The starting design is a 117-residue nanobody (VHH) that sits with all three CDR loops against 4-oxalocrotonate tautomerase from Marinomonas mediterranea. Every structure and binding effect described here is computed rather than measured.

Target sequence: MPLVRIYVDQTRSDAETASLSNTLQECLVSDFNVPRDDQFHIIHKLDRTQRTINTSYAMPKGKQRSNDWILIEITGGKPRLKEMKARFYKVAATKISVALNIDPADIMFVLSHNHIEDWSFSHGDIATLPKEA

Starting design: QVQLQESGGGLVQPGGSLRLSCAASGFTSSLLNARWYRQAPGEEREFVAFINYDSDFINYADSVKGRFTISRDNGKNTLYLQMNSLKPEDTAVYFCVAIGPPSPTSWGQGTQVTVSS

A model of the two together, with the target as the first chain:
Amino acid sequence: MPLVRIYVDQTRSDAETASLSNTLQECLVSDFNVPRDDQFHIIHKLDRTQRTINTSYAMPKGKQRSNDWILIEITGGKPRLKEMKARFYKVAATKISVALNIDPADIMFVLSHNHIEDWSFSHGDIATLPKEA
Amino acid sequence: QVQLQESGGGLVQPGGSLRLSCAASGFTSSLLNARWYRQAPGEEREFVAFINYDSDFINYADSVKGRFTISRDNGKNTLYLQMNSLKPEDTAVYFCVAIGPPSPTSWGQGTQVTVSS
């Protein structure tokens, strides 16, 4: 069910953004029980005029964001447990950092959710569960 | 305006070792994260190694893993690449890269490494 928006620096190649998208999907499959074919990712490549980021806000002591900063927005169709989210953030940040050769300090997540009835995948039909149960 | 200067390249036999250095000058408080890239003639630039400021996150290209070691000395504003067990395939110009903010991402001029018998 997740709709994902991924915001990266404009210097990222298409191969790098494909690797990021696929790495993130593997984490969604393994940690959020998302079906493998439920992959809807939108890539935004931003130049420096399209973003303003603070380098130190809400960072561990001595850590800073760099020009490698990545934002991952995820809209899900149902709430998830805090512990599942915590594991997902940690695992995804680690795997994406390896895949893109960036500091995990540069990876930011925002997760929100609505309800299955708030989705229409096609034909104007309201979405239904058995795939999300 | 970080300025980067690579050194330590040269000619070496297969199986040999070299240590590259990258000295940062200018506004060095922005030398947060760093990378080494390399480029062989007629080829695209290839990622080699990444190190963050604290040296607590490091990653390598599969082709150099186990043979190359990236490190840094923040007191000297210097990045290093120790290259062991060199192969002819490692022949390339090696570039260091410093990642901002507050400074824009900066590239060094490159240093030539040639591995030949």

Numbering is sequential along each chain and follows no antibody scheme. The binder's Phe47, Phe50, Asn52, Phe57 and Asn59 cover the target stretch from Ser97 to Pro104, while its Asp54 and Asp56 pair with target Lys63. In CDR1, Leu32 rests on target Gln64 and Arg35 reaches target Asp68. CDR3 lies along target Arg65, Ser66 and Asn67.

Within the binder, the G100K and T105P edits together sharply decrease predicted affinity. Binder Gly100 and Thr105 both hydrogen-bond to target Asn67, the glycine backbone to backbone, and the variant has no reliable placement on the target. Lysine may crowd this close approach, and proline removes a hydroxyl and restricts the loop, so either could be responsible.

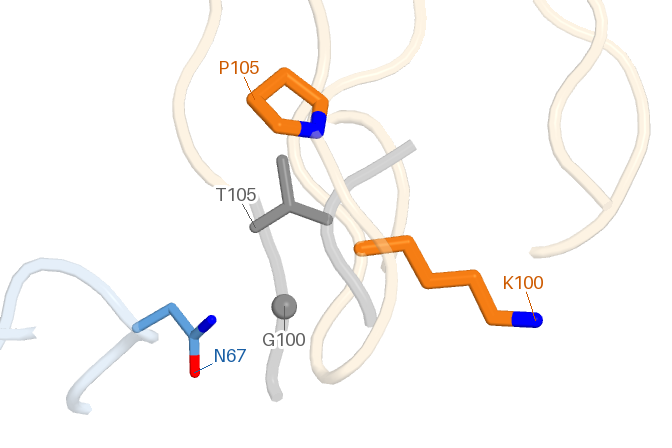
G100K and T105P beside target Asn67, with old side chains in gray, new ones in orange and the target in blue. Here and below, any dashes link polar atoms that lie close in one sampled model; the discussion ignores those that don't recur across predictions.

F50L with G100L is expected to weaken binding greatly. Binder Phe50 lies across target Asn101, Ile102 and Asp103, a surface that leucine may cover less well than a flat ring. Binder position 100 again gains bulk where its backbone meets target Asn67. No dependable pose emerges, and the two effects cannot be separated.

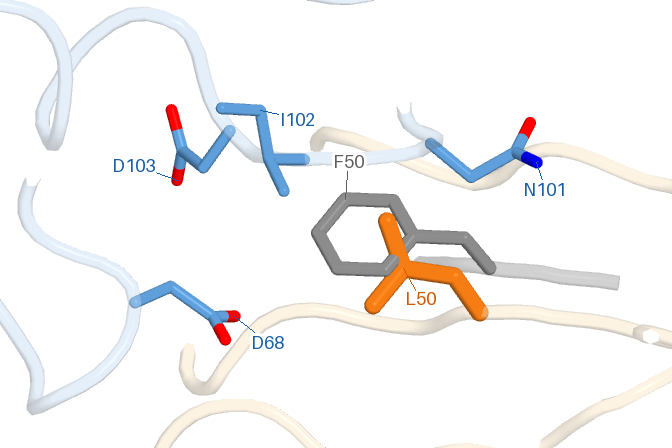
F50L with target Asp68, Asn101, Ile102 and Asp103.

The affinity of the variant carrying N33Y and R35V is estimated to be far below that of the working design, which is still the starting sequence. Binder Arg35, though near the like-charged target Arg12, forms a salt bridge with target Asp68 and a hydrogen bond to the target's Asn101 backbone. Valine can make neither, and tyrosine may be too large to replace the lightly engaged binder Asn33. Where the variant sits is uncertain.

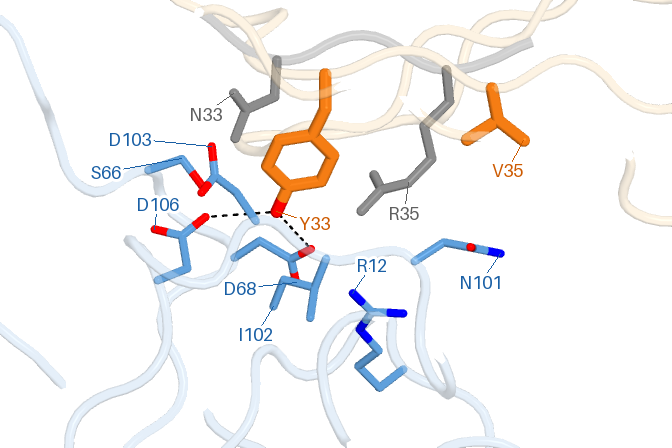
N33Y and R35V with target Arg12, Ser66, Asp68, Asn101 and Asp103.

Predicted engagement of the target by the N33R variant persists about unchanged. Binder Asn33 only grazes target Ser66, Asp103 and Asp106, whereas arginine forms salt bridges with both aspartates, leans on the serine and hydrogen-bonds to the target's Gln64 backbone. The cost of ordering and desolvating a long, charged side chain may cancel these gains. The edit is not kept.

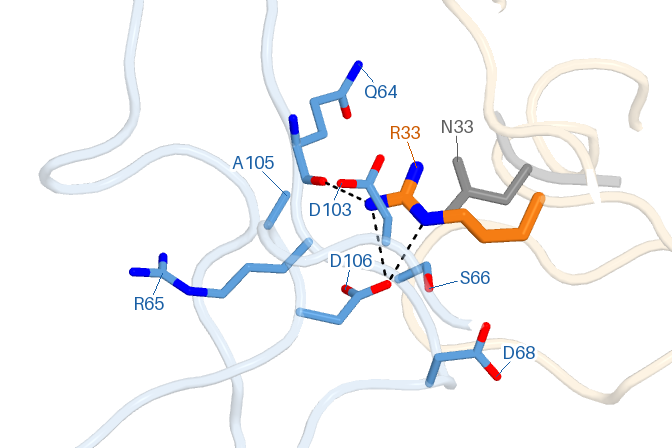
N33R with target Gln64, Ser66, Asp103 and Asp106.

The N33G edit decreases the binder's computed affinity. Glycine makes no lasting contact with the target, and binder Ile99 also loses its packing against target Asn67. Despite its light contacts, the asparagine may help hold the neighboring loops in shape.

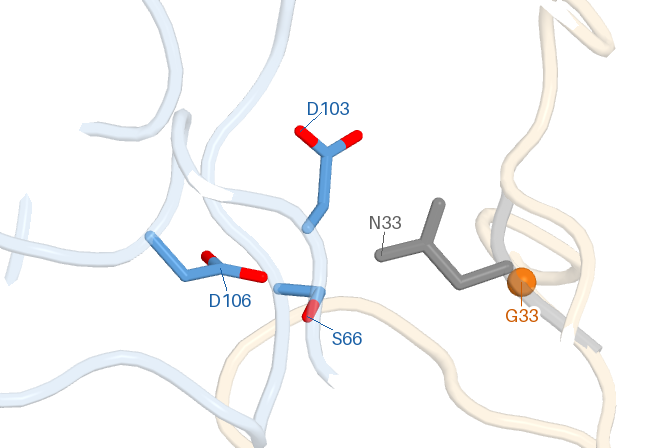
N33G with target Ser66, Asp103 and Asp106.

L31K with S103G is expected to improve binding. Binder Leu31 has no stable partner, but lysine hydrogen-bonds to the backbone of target Gly62 and lies against target Gln64. Where binder Ser103 only brushes target Asn67, glycine bonds to it through the backbone, and binder Pro104 now rests on target Arg48. Glycine may let CDR3 settle closer, though neither edit is tested alone. Both enter the working design.

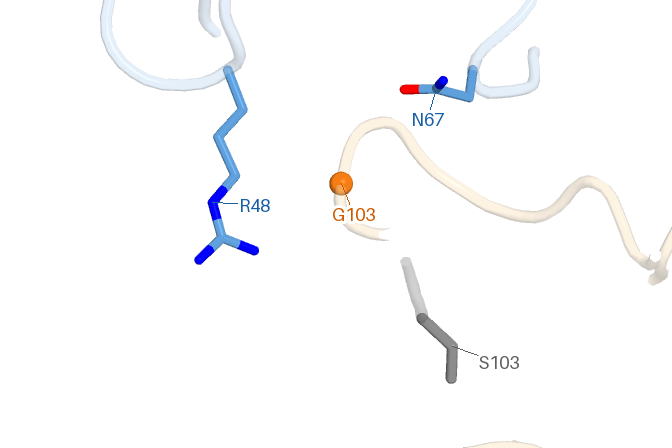
S103G with target Arg48 and Asn67, the old binder superposed on the new pose.

With N33A and D54T, affinity is estimated to be much lower than that of the working design. Threonine lacks the charge with which binder Asp54 pairs with target Lys63, and alanine removes the binder's amide near target Ser66, Asp103 and Asp106. Either loss may matter, and there is no trustworthy pose to examine.

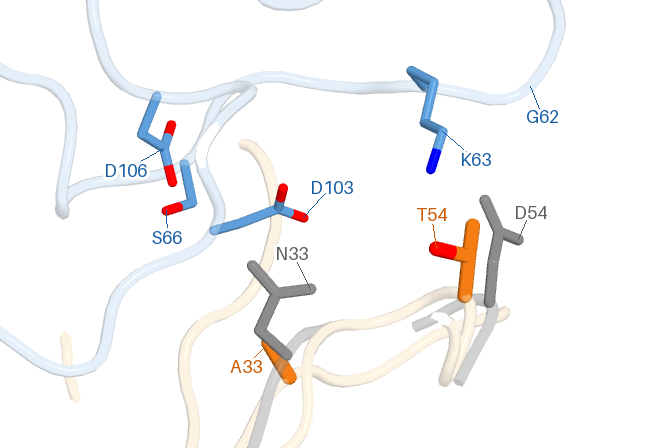
D54T and N33A with target Lys63, Ser66, Asp103 and Asp106.

Modelled engagement by the variant with D56W and G100N wanes steeply. Tryptophan removes the charge behind the other salt bridge to target Lys63, while asparagine adds a side chain at the binder's backbone contact with target Asn67. The variant cannot be placed with confidence. As with the earlier replacements of binder Gly100, the accompanying edit obscures the cause.

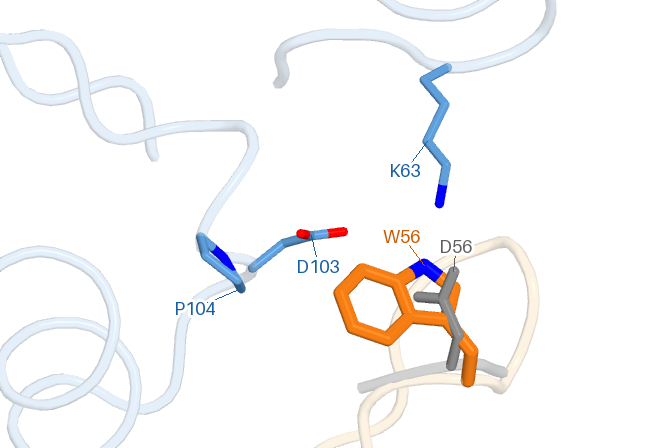
D56W with target Lys63, Asp103 and Pro104.

Together, F57G and N59T greatly decrease the binder's predicted affinity. In the working design, binder Phe57 covers target Ser97, Val98, Ile102 and Pro104, and binder Asn59 hydrogen-bonds to target Asn101 and the backbone of target Val98. Glycine gives up the whole ring, and threonine may be too short for those bonds. No clear binding mode remains.

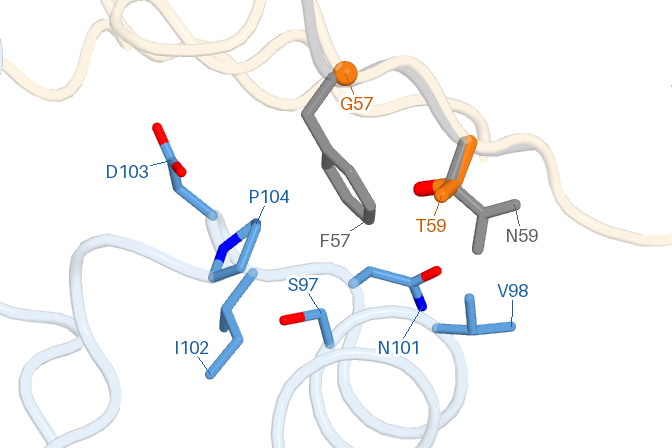
F57G and N59T with target Ser97, Val98, Asn101, Ile102 and Pro104, the variant superposed on the earlier pose.

N33K with F50K is expected to weaken binding severely. One lysine replaces the binder ring lying on target Asn101, Ile102 and Asp103. The other could in principle pair with target Asp103 or Asp106, but the variant finds no convincing pose. Both replacements of binder Phe50 fare badly, which suggests a need for the ring without isolating it.

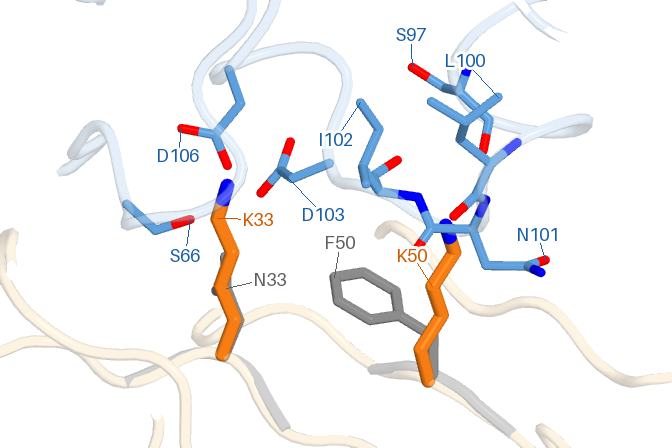
F50K and N33K with target Asn101, Ile102, Asp103 and Asp106, the variant superposed on the earlier pose.

The P101T variant's affinity is estimated to be higher than that of the working design. Binder Pro101 by now only skims target Thr55, Ser66 and Asn67. Threonine sits against target Ser66 and hydrogen-bonds to the backbone of target Arg65, plausibly because it has donor groups that proline lacks. Binder Ile99 shifts from target Asn67 to Asp68, and binder Lys31 loses its hold on target Gly62 and Gln64. The edit is carried forward.

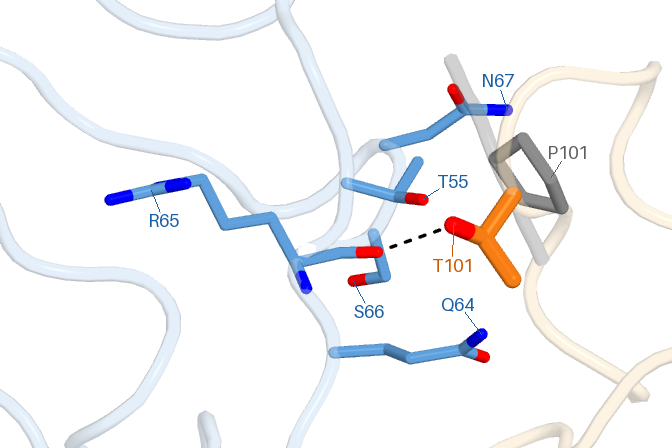
P101T with target Thr55, Arg65, Ser66 and Asn67.

Computed engagement by the variant with R35L and D54I wanes. The binder adopts a different pose, in which its Leu35 just reaches target Val98 and its Ile54 lies against target Lys63. The salt bridges these positions made to target Asp68 and Lys63 are gone, as is the bond to the target's Asn101 backbone. Nonpolar contact appears to be a poor substitute.

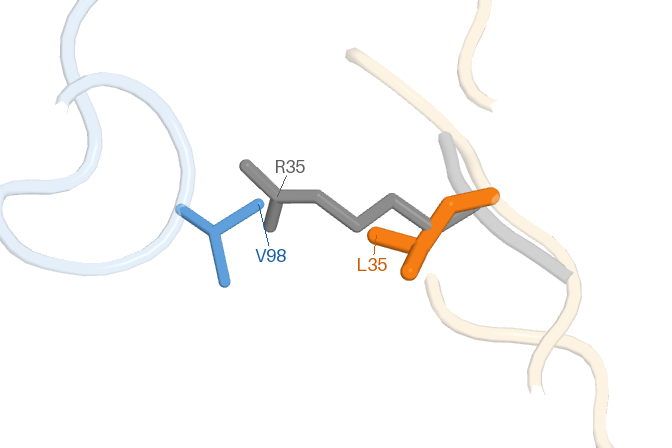
R35L with target Val98, the old binder superposed on the new pose.

Within the binder, K31R does not appreciably alter predicted affinity. Arginine restores the hydrogen bond to the target's Gly62 backbone and the packing on target Gln64, where lysine now makes only glancing contact. These interactions seem to add little, and the working design keeps lysine.

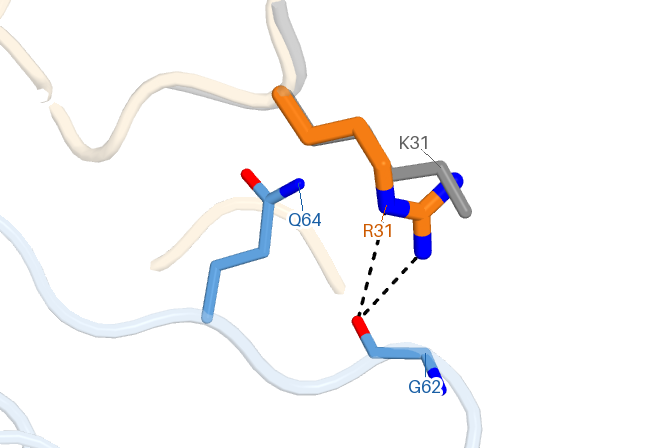
K31R with target Gly62 and Gln64.

N52D is expected to weaken binding drastically. Binder Asn52 sits against target Asp103 and hydrogen-bonds to it, and the variant has no reliable pose. Aspartate is nearly the same size but trades a hydrogen-bond donor for a negative charge, so repulsion from the target's carboxylate is a likely cause.

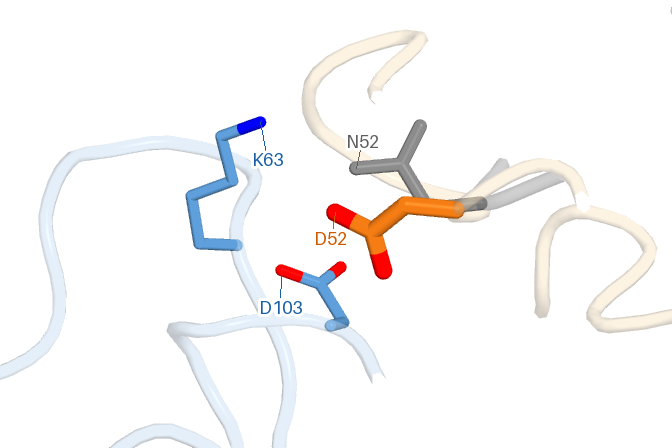
N52D with target Lys63 and Asp103, the variant superposed on the earlier pose.

For N52Y with P102I, estimated affinity is far lower than that of the working design. Tyrosine may not fit where the small binder Asn52 meets target Asp103. Binder Pro102 makes only faint contact with target Arg48, Thr55 and Asn67, but it may shape CDR3. The variant's placement is unresolved, and either edit could contribute.

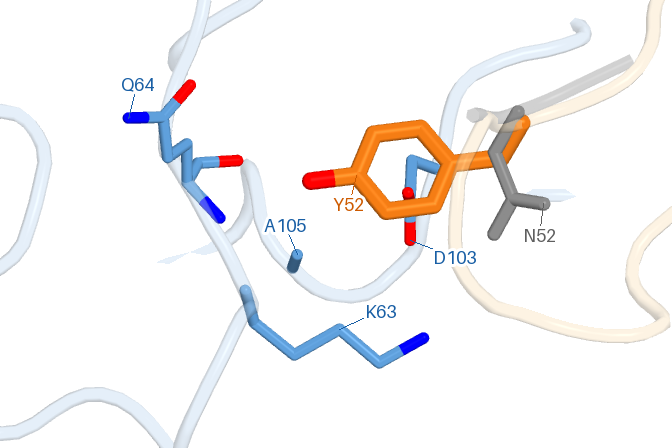
N52Y with target Lys63, Gln64, Asp103 and Ala105, the variant superposed on the earlier pose.

Predicted engagement by the T105D variant stays much the same. Binder Thr105 now hardly meets target Asn67, whereas aspartate hydrogen-bonds to it and forms a salt bridge with target Arg48. Binder Ile99 regains target Asn67, but binder Pro104 loses its packing on target Arg48, which may offset the gains. The working design is unchanged.

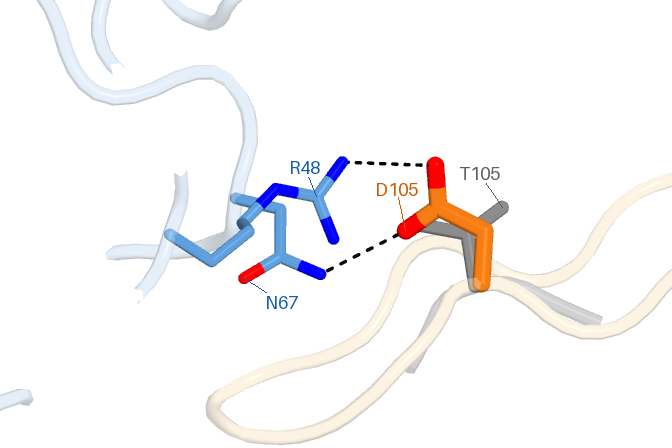
T105D with target Arg48 and Asn67.

Made together, T101S and T105D increase the binder's computed affinity. Serine keeps threonine's bond to the target's Arg65 backbone and its contact with target Ser66. Aspartate again engages target Arg48 and Asn67, with the same changes at binder Ile99 and Pro104. Since T105D alone is about neutral, the smaller serine seems to matter, by itself or in combination, though the contacts do not show why. Both edits are kept.

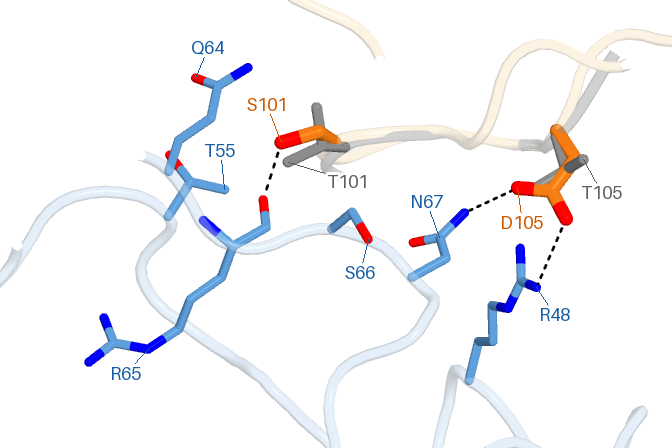
T101S and T105D with target Arg48, Arg65, Ser66 and Asn67.

The best design overall carries L31K, P101S, S103G and T105D. It is predicted to bind far better than the starting design, and its interface is modelled with confidence.

Final design: QVQLQESGGGLVQPGGSLRLSCAASGFTSSKLNARWYRQAPGEEREFVAFINYDSDFINYADSVKGRFTISRDNGKNTLYLQMNSLKPEDTAVYFCVAIGSPGPDSWGQGTQVTVSS

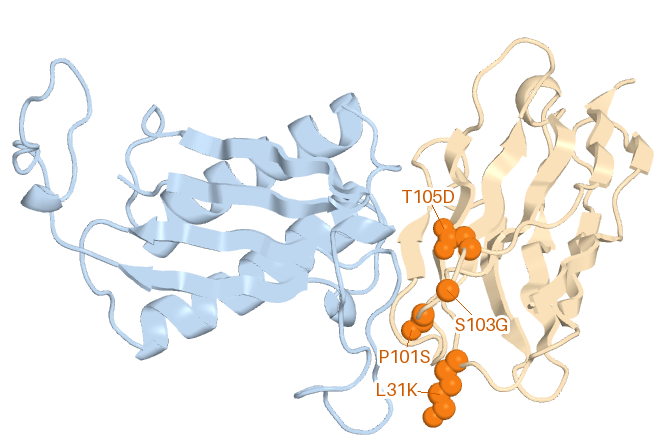
The whole final complex, with the target in pale blue, the binder in pale orange and side chains that differ from the start as orange spheres.

The predictions favor a binder that covers the target's Ser97 to Pro104 stretch with aromatic rings at binder positions 47, 50 and 57 and neutral amides at 52 and 59. They also favor keeping binder Arg35 opposite target Asp68, and binder Asp54 and Asp56 opposite target Lys63. Of these, only binder Asn52 is isolated by a single edit; the case for the rest comes from contacts and paired edits.

Every improvement includes an edit in CDR3, where the favored binder has glycines at 100 and 103 bonding to target Asn67, a small hydroxyl side chain at 101 beside target Arg65 and, alongside that serine, aspartate at 105 facing target Arg48. The predictions argue against an acid at binder position 52, glycine at 33, and edit pairs that remove the aromatic rings or salt bridges or add bulk at 100. Extra contacts alone, as with arginine at binder position 31 or 33, bring no clear predicted gain.